Designing a nanobody against a Bacteroidota cystatin domain-containing protein

The target is a cystatin domain-containing protein from Bacteroidota, or possibly one domain of it: METQELVVGGWTKYHTLTPEDQKVFNEAMQGLVGVNYKPQEVSTQLVNGTNYRFKCLASLPGGSQVVWEAIVEIYAPINGNPHIVSIHRI

The starting nanobody, numbered sequentially rather than by an antibody scheme: QVQLQESGGGLVQPGGSLRLSCAASGRIPGILGASWFRQAPGKEREFVAVALWSDDQAFYADSVQGRFTVSRDDAKNTVYLQMNSLKPEDTAVYYCAINLLSRSGKLVAYWGQGTQVTVSA

Structure prediction before any mutation:
């Protein structure tokens, strides 16, 4: 379901990733070792830049059946590169 | 620049124990997580364990679950892998990797050069 409105300072409802959302995730997560995070949905907040909350399925390399959910928080400034703020299990 | 040095490997008999250390030298502003991998001759590098700083949780590959434990000593900038009930199949070079944010906010991974663990009768 696509949201039609952004509330300035508010968070959008969770929605599927746009190509730009995927690009932000990929840039911020580049170089992470160990856990594989696959974003399923994202919520954004317009600030001076953009705050992202990616709802991810997390898994281990090597075919383990262990899977959990995590929120990956990323901040993308207007000038500069997106970076991880936090990763936490839900 | 951060450099990692693994230590604690060696030759041990089946059923024995070893404790690997991964010590970081240099300035470390904030570790996001640490992982252990291993590579046996002729095989691809495989995941062993990961410790996550924000959740204070650790996860393990199925093949080592219940036998290996990751721990850390933040004052010494060191991550440990306690390996118990070792089997010949655990023979490999063990590598640690640490993720941290640079001052610019970029995620960076540092890898150690590896330490050999040999489990044989």
């Amino acid at each position: 379901m696509e949201t039609q409105e952004l509330v300035v300072g508010g968070w959008t409802k969770y929605h599927t990733l746009t190509p730009e959302d995927q690009k932000v995730f990929n840039e911020a997560m580049q170089g992470l070792v160990g856990v594989n995070y696959k974003p399923q949905e994202v919520s954004t907040q317009l600030v001076n830049g953009t705050n992202y909350r990616f709802k991810c399925l997390a898994s281990l390399p090597g075919g383990s059946q262990v899977v959990w959910e995590a929120i990956v928080e990323i901040y993308a400034p207007i000038n500069g590169n997106p970076h991880i703020v936090s990763i936490h299990r839900i | 620049q951060v450099q990692l040095q693994e230590s604690g490997g060696g030759l041990v008999q089946p059923g024995g124990s070893l404790r690997l250390s991964c010590a970081a030298s240099g300035r470390i502003p904030g570790i996001l997580g640490a992982s252990w991998f291993r590579q046996a001759p002729g095989k691809e590098r495989e995941f062993v364990a990961v410790a996550l700083w924000s959740d204070d949780q650790a996860f393990y590959a199925d093949s080592v679950q219940g036998r290996f434990t990751v721990s850390r000593d933040d004052a010494k900038n060191t991550v440990y892998l306690q390996m118990n009930s070792l089997k010949p199949e655990d023979t490999a070079v063990y590598y640690c990797a640490i993720n941290l944010l640079s001052r610019s906010g970029k995620l960076v991974a540092y890898w150690g050069q590896g330490t050999q663990v040999t489990v044989s009768a």

However plausible they seem, the structures and binding effects here are all computed predictions, not measurements.

1. Q: The starting nanobody is our reference, the design to beat. Its Ala97, at the base of CDR3, only grazes the target's Val33. With glycine in place of Ala97, what happens to binding? A: Predicted binding falls sharply, and no reliable bound arrangement emerges. So faint a contact hardly explains this. The methyl group may support the nanobody's own structure, which flexible glycine could loosen.

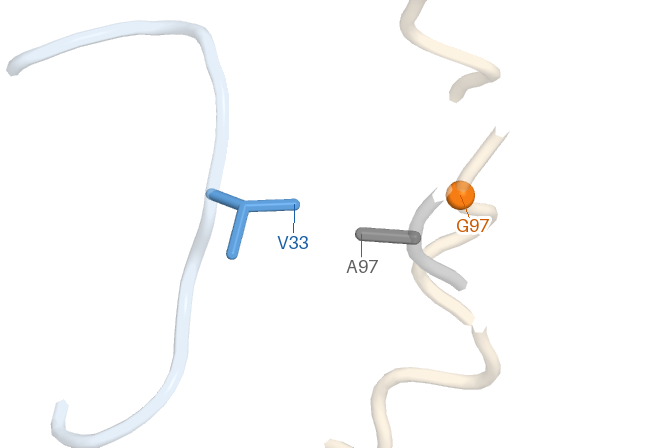
Glycine in place of Ala97 near the target's Val33, with the old side chain gray, the new one orange and target residues blue. Dashes in these pictures mark polar contacts in a single prediction; a bond that most other predictions lack is treated as absent in the text.

2. Q: The binder's Gly33, in CDR1, has no lasting contact with the target. Is asparagine in place of Gly33 a neutral mutation? A: No, it is predicted to be beneficial, and this design becomes the reference. Asn33 hydrogen-bonds to the backbone of the target's Val33. Elsewhere, the binder's Leu52 meets the target's Trp68, Leu101 meets Ile84, and Asp55 forms a salt bridge with Arg89, while CDR2 loses its hold on His88 and the backbone of Ile87 and Arg89. The gain could come from the new hydrogen bond or from this wider resettling.

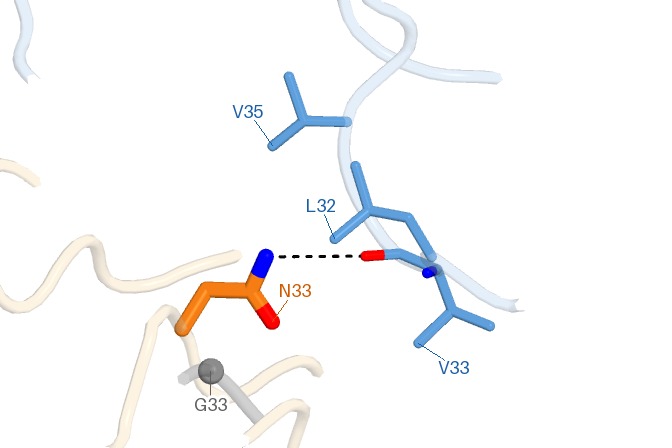
Asparagine in place of Gly33, with the target's Leu32, Val33 and Val35.

3. Q: The binder's Lys106, in CDR3, just brushes the target's His83. If we introduce arginine in place of Lys106, should we expect improvement? A: No, expect no meaningful change, so the reference stays. Arginine brushes the target's Asn81 instead, and the binder's Ser54 regains a hydrogen bond to the Ile87 backbone. Exchanging long, positive side chains at the rim probably matters little.

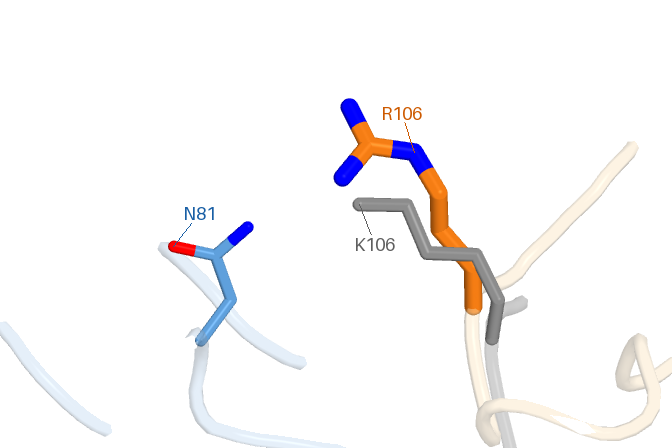
Arginine in place of Lys106, with the target's Asn81.

4. Q: The binder's Phe59, in CDR2, rests against the target's Leu60, Val66 and Trp68. Is alanine in place of Phe59 a downgrade? A: Yes, a predicted downgrade, and it is dropped. Alanine still reaches Leu60 and Trp68, but not Val66. The target's Arg89 also loses its salt bridge with Asp55 and its packing with Gln57, although the Ser54 bond returns. An aromatic ring likely covers this hydrophobic patch as a methyl group cannot.

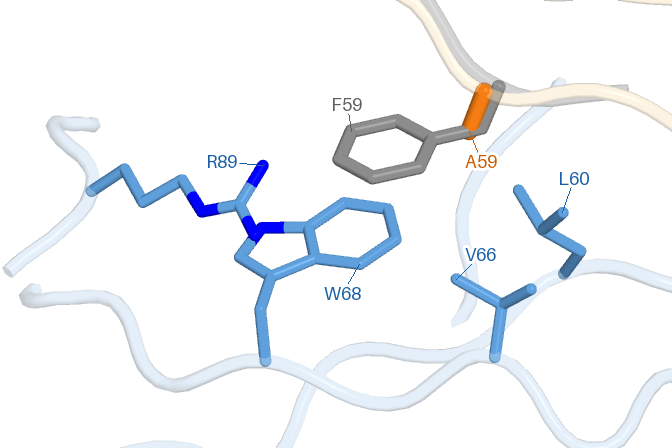
Alanine in place of Phe59, with the target's Leu60, Val66, Trp68 and Arg89.

5. Q: The binder's Ser104, in CDR3, makes glancing contact with the target's His83. How should isoleucine in place of Ser104 rank? A: Level with the reference in predicted binding, so serine stays. Isoleucine comes no closer to engaging His83. Extra hydrophobic bulk presumably earns nothing without a surface to bury it against.

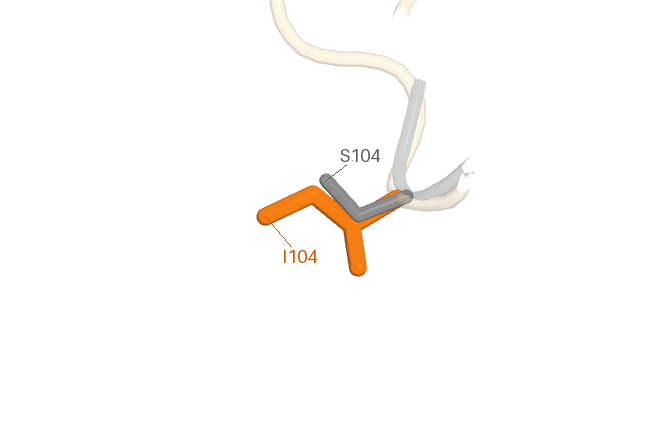
Isoleucine in place of Ser104, with no target residue near enough to draw.

6. Q: The binder's Asn99, in CDR3, hydrogen-bonds to the backbone of the target's Gly31 and Val33 and lies against its Leu32. What happens to binding with tyrosine in place of Asn99? A: It is predicted to decrease greatly, and the mutation is discarded. The model finds no convincing complex. A compact amide suits the exposed backbone of this target loop, whereas tyrosine probably crowds the loop and cannot reproduce those bonds.

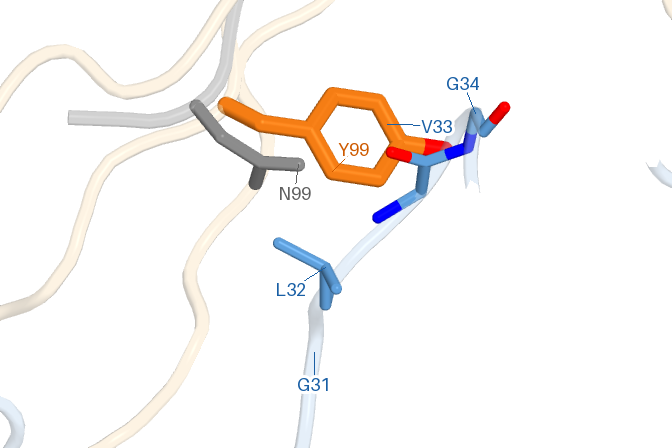
Tyrosine in place of Asn99, overlaid on the earlier design's pose, with the target's Gly31, Leu32, Val33 and Gly34.

7. Q: The binder's Gly105, in CDR3, forms a backbone-to-backbone hydrogen bond with Ile84, on a target strand. Is leucine in place of Gly105 neutral for binding? A: No, it is predicted to be detrimental, so glycine stays. Leucine leans on the target's His83, but the Ile84 bond disappears. CDR2 returns to its starting contacts with Ile87, His88 and the Arg89 backbone, giving up the salt bridge. Glycine likely permits the close approach or backbone shape needed to pair with the strand.

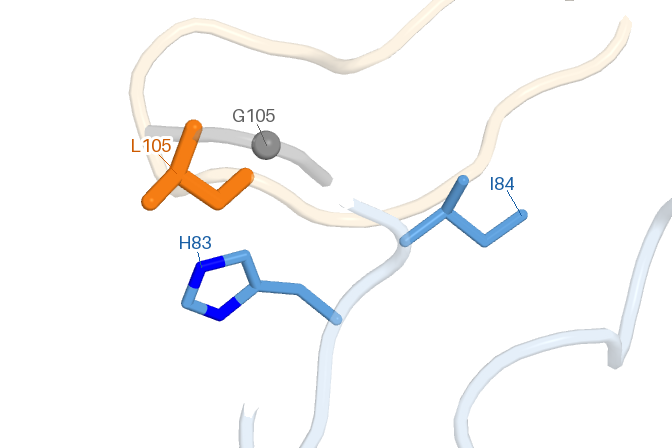
Leucine in place of Gly105, with the target's His83 and Ile84.

8. Q: The binder's Leu32, in CDR1, lightly touches the target's Leu32, Ile84 and Ile87. Should proline in place of the binder's Leu32 improve matters? A: No, expect a steep decline, and the reference stands. Proline keeps no consistent target contact. The binder's Asp55 leaves Arg89 and its Leu101 leaves Ile84, while Trp53 moves onto Ile84 and the Ser54 bond returns. Leucine may fit this hydrophobic spot better than its light contacts suggest, and proline's rigid backbone may also distort CDR1.

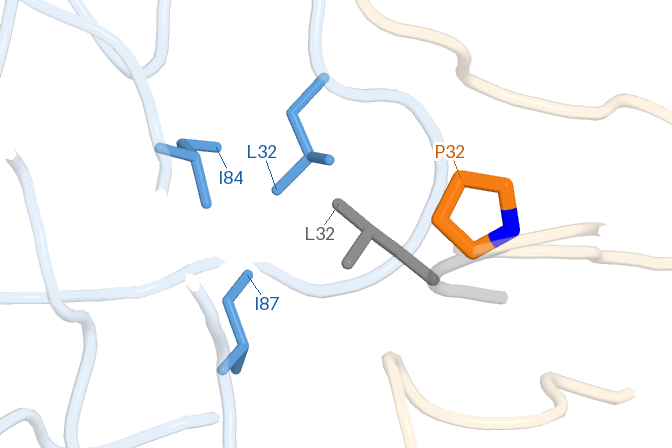
Proline in place of the binder's Leu32, with the target's Leu32, Ile84 and Ile87.

9. Q: The binder's Leu100, in CDR3, has no sustained contact with the target. Should glutamine in place of Leu100 count as a downgrade? A: No, the prediction is essentially a lateral move, and it is not kept. Glutamine also stays clear of the target, which is probably why a polar side chain serves as well as a hydrophobic one.

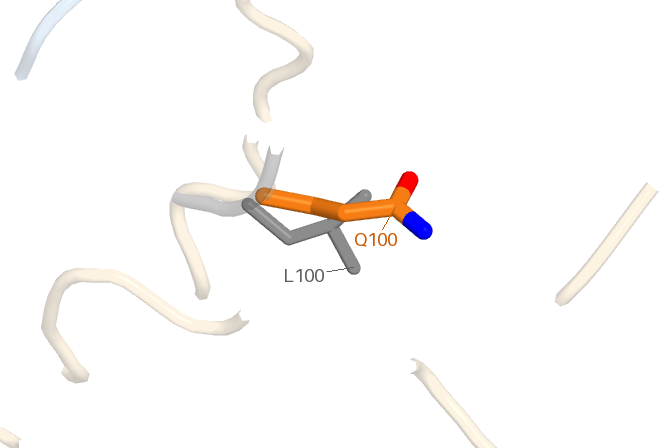
Glutamine in place of Leu100, with no target residue within drawing range.

10. Q: The binder's Ala58, in CDR2, makes no regular target contact. Where should threonine in place of Ala58 rank? A: Level with the reference, by prediction, so alanine remains. Threonine finds no partner either. Although both neighbours engage the target, this side chain probably points away, as alternate residues along a strand do.

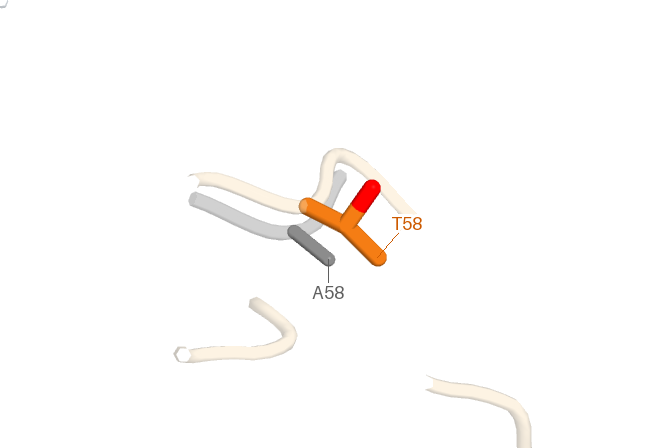
Threonine in place of Ala58, with no target residue close enough to show.

11. Q: Return to the binder's Leu32 and its light contact with the target's Leu32, Ile84 and Ile87. What does tyrosine in place of this leucine do to binding? A: Predicted binding decreases, and leucine stays. Tyrosine settles against Ile84, and the Ser54 bond returns, but the salt bridge between Asp55 and the target's Arg89 is lost. With proline also faring poorly, the position seems to favor leucine's size and flexibility over either ring.

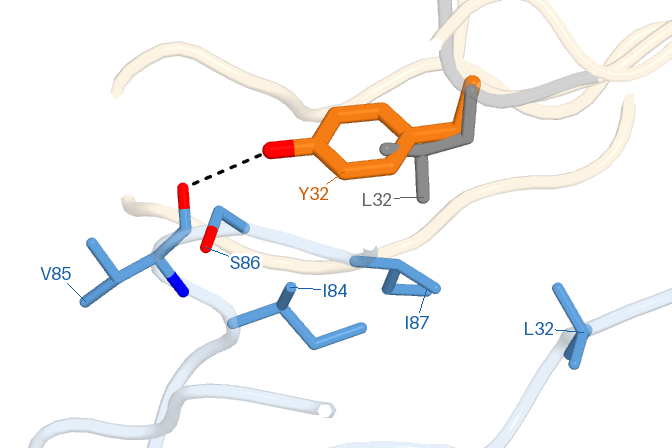
Tyrosine in place of the binder's Leu32, with target residues including Leu32, Ile84 and Ile87.

12. Q: The binder's Leu52, in CDR2, sits against the target's Trp68. Is lysine in place of Leu52 a neutral mutation? A: No, it is predicted to be severely detrimental and is rejected. No dependable binding pose is found. Lysine would bring a charge onto a hydrophobic surface near the target's positive Arg89, so both the cost of burying it and repulsion are plausible causes.

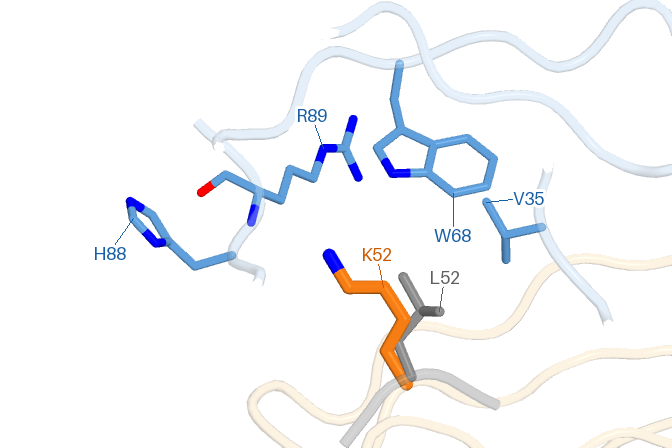
Lysine in place of Leu52, with the target's Val35, Trp68, His88 and Arg89.

13. Q: The binder's Asp55, in CDR2, lies against the target's Arg89 and forms a salt bridge with it. If we introduce serine in place of Asp55, should the binder improve? A: No, expect a decline, so aspartate stays. Serine holds no lasting target contact, and a new touch between the binder's Val50 and the target's Gly34 does not compensate. The likely cost is the negative charge that complements Arg89.

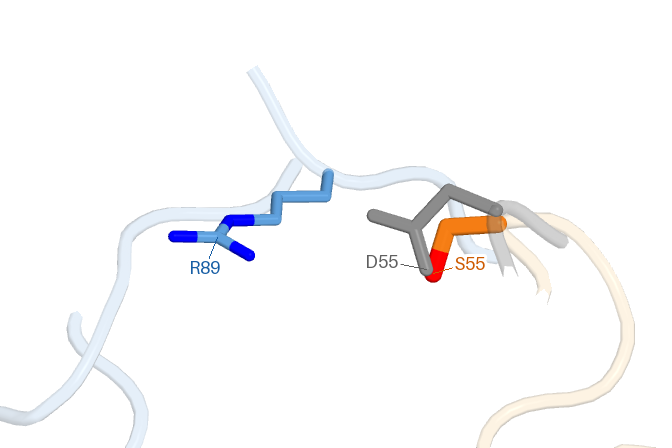
Serine in place of Asp55, with the target's Arg89.

14. Q: The binder's Val50, in CDR2, nestles against the target's Val35. Is glycine in place of Val50 a downgrade? A: No, it is predicted to be a lateral move, and the reference is unchanged. Glycine loses the Val35 contact. The binder's Leu52 shifts from Trp68 to Ile87, its Leu32 packs against Ile84, and Ser54 bonds to the Ile87 backbone, while Asp55 leaves Arg89. These gains may offset the losses, which suggests that even the salt bridge can be traded.

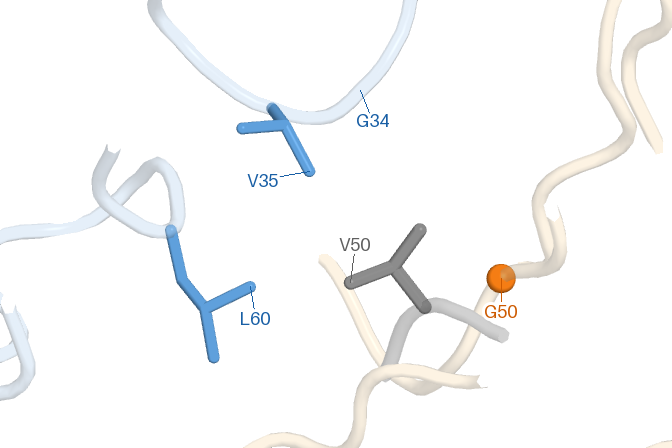
Glycine in place of Val50, with the target's Gly34, Val35 and Leu60.

15. Q: Consider the binder's Val50 again, against the target's Val35. How should histidine in place of Val50 rank? A: Far below the reference in predicted binding, so valine stays. The model cannot place this design on the target with confidence. Since glycine is tolerated, the trouble is probably not the loss of valine but a larger, polar ring in a tight hydrophobic space.

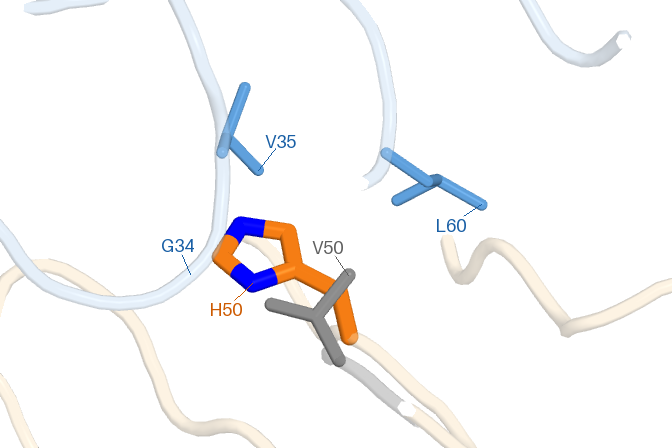
Histidine in place of Val50, with the target's Gly34, Val35 and Leu60.

16. Q: The binder's Gly30, in CDR1, has no persistent target contact. What happens to binding with asparagine in place of Gly30? A: Predicted binding increases, and this design becomes the reference. Asn30 makes no steady contact either. The binder's Ala109 now meets the target's Val33, while Asn33 loses its bond to Val33, Asn99 its bond to Gly31, and Phe47 its contact with Gly34. These contacts do not explain the gain, which may arise indirectly from the shape of CDR1.

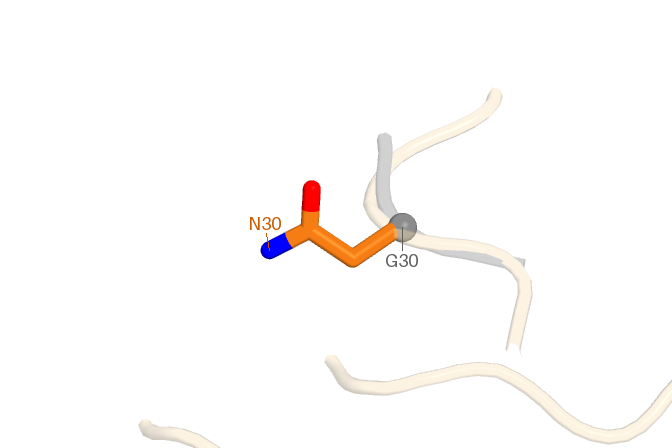
Asparagine in place of Gly30, with no target residue near enough to appear.

17. Q: In the new reference, the binder's Lys106 still skims the target's His83. Is arginine in place of Lys106 neutral in this setting? A: Yes, it is predicted to be neutral, and lysine stays. Arginine skims His83 just as lysine does, again suggesting a position too peripheral to distinguish them.

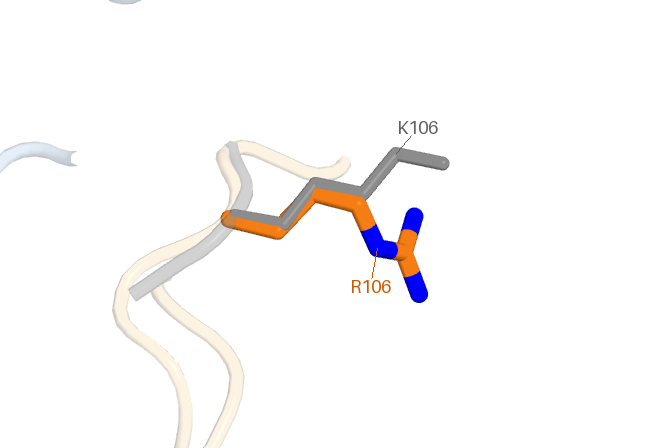
Arginine in place of Lys106, with no target residue close enough to draw.

The best design overall is design 16, with asparagine in place of both Gly30 and Gly33. It has a confidently modelled interface and is predicted to bind far better than the starting nanobody. Its sequence is: QVQLQESGGGLVQPGGSLRLSCAASGRIPNILNASWFRQAPGKEREFVAVALWSDDQAFYADSVQGRFTVSRDDAKNTVYLQMNSLKPEDTAVYYCAINLLSRSGKLVAYWGQGTQVTVSA

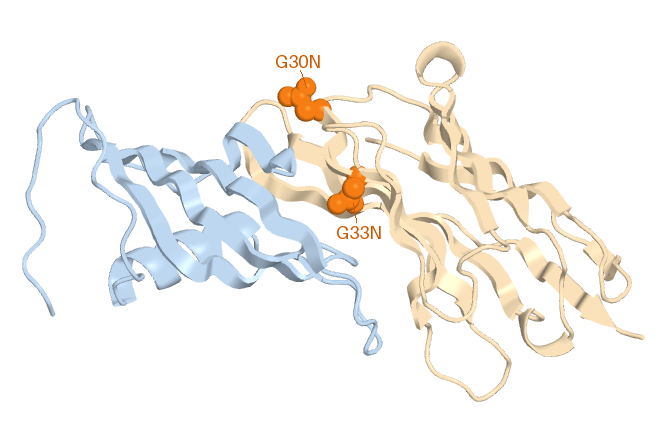
The whole final complex, with the target pale blue, the binder pale orange and the side chains that differ from the start as orange spheres.

What does this target want? The predictions favor hydrophobic cover for its hydrophobic patches, with polar groups at its exposed backbone and Arg89. The target's loop from Gly31 to Val35 is central. The binder's Phe37, Ala109 and Trp111 surround Val33 and Leu107 covers Gly31 and Leu32, though none of these binder residues is varied here. Binder position 99 favors a compact amide that bonds to this loop's backbone, and position 50 needs to stay small.

On the patch formed by the target's Leu60, Val66 and Trp68, the predictions favor an aromatic ring at binder position 59 and leucine at 52, with an acidic residue at 55 facing Arg89. Along the target's Ile84 and Ile87, they favor leucine at binder position 32 and glycine at 105 for backbone pairing. Asparagines at binder positions 30 and 33 both help, perhaps by shaping CDR1, since neither holds a steady target contact in the final model.

The predictions disfavor large rings at binder positions 50 and 99, a positive charge at 52, proline or tyrosine at 32, leucine at 105, and trimming Ala97, Phe59 or Asp55. Positions 58, 100, 104 and 106 tolerate the mutations tried but gain nothing from them.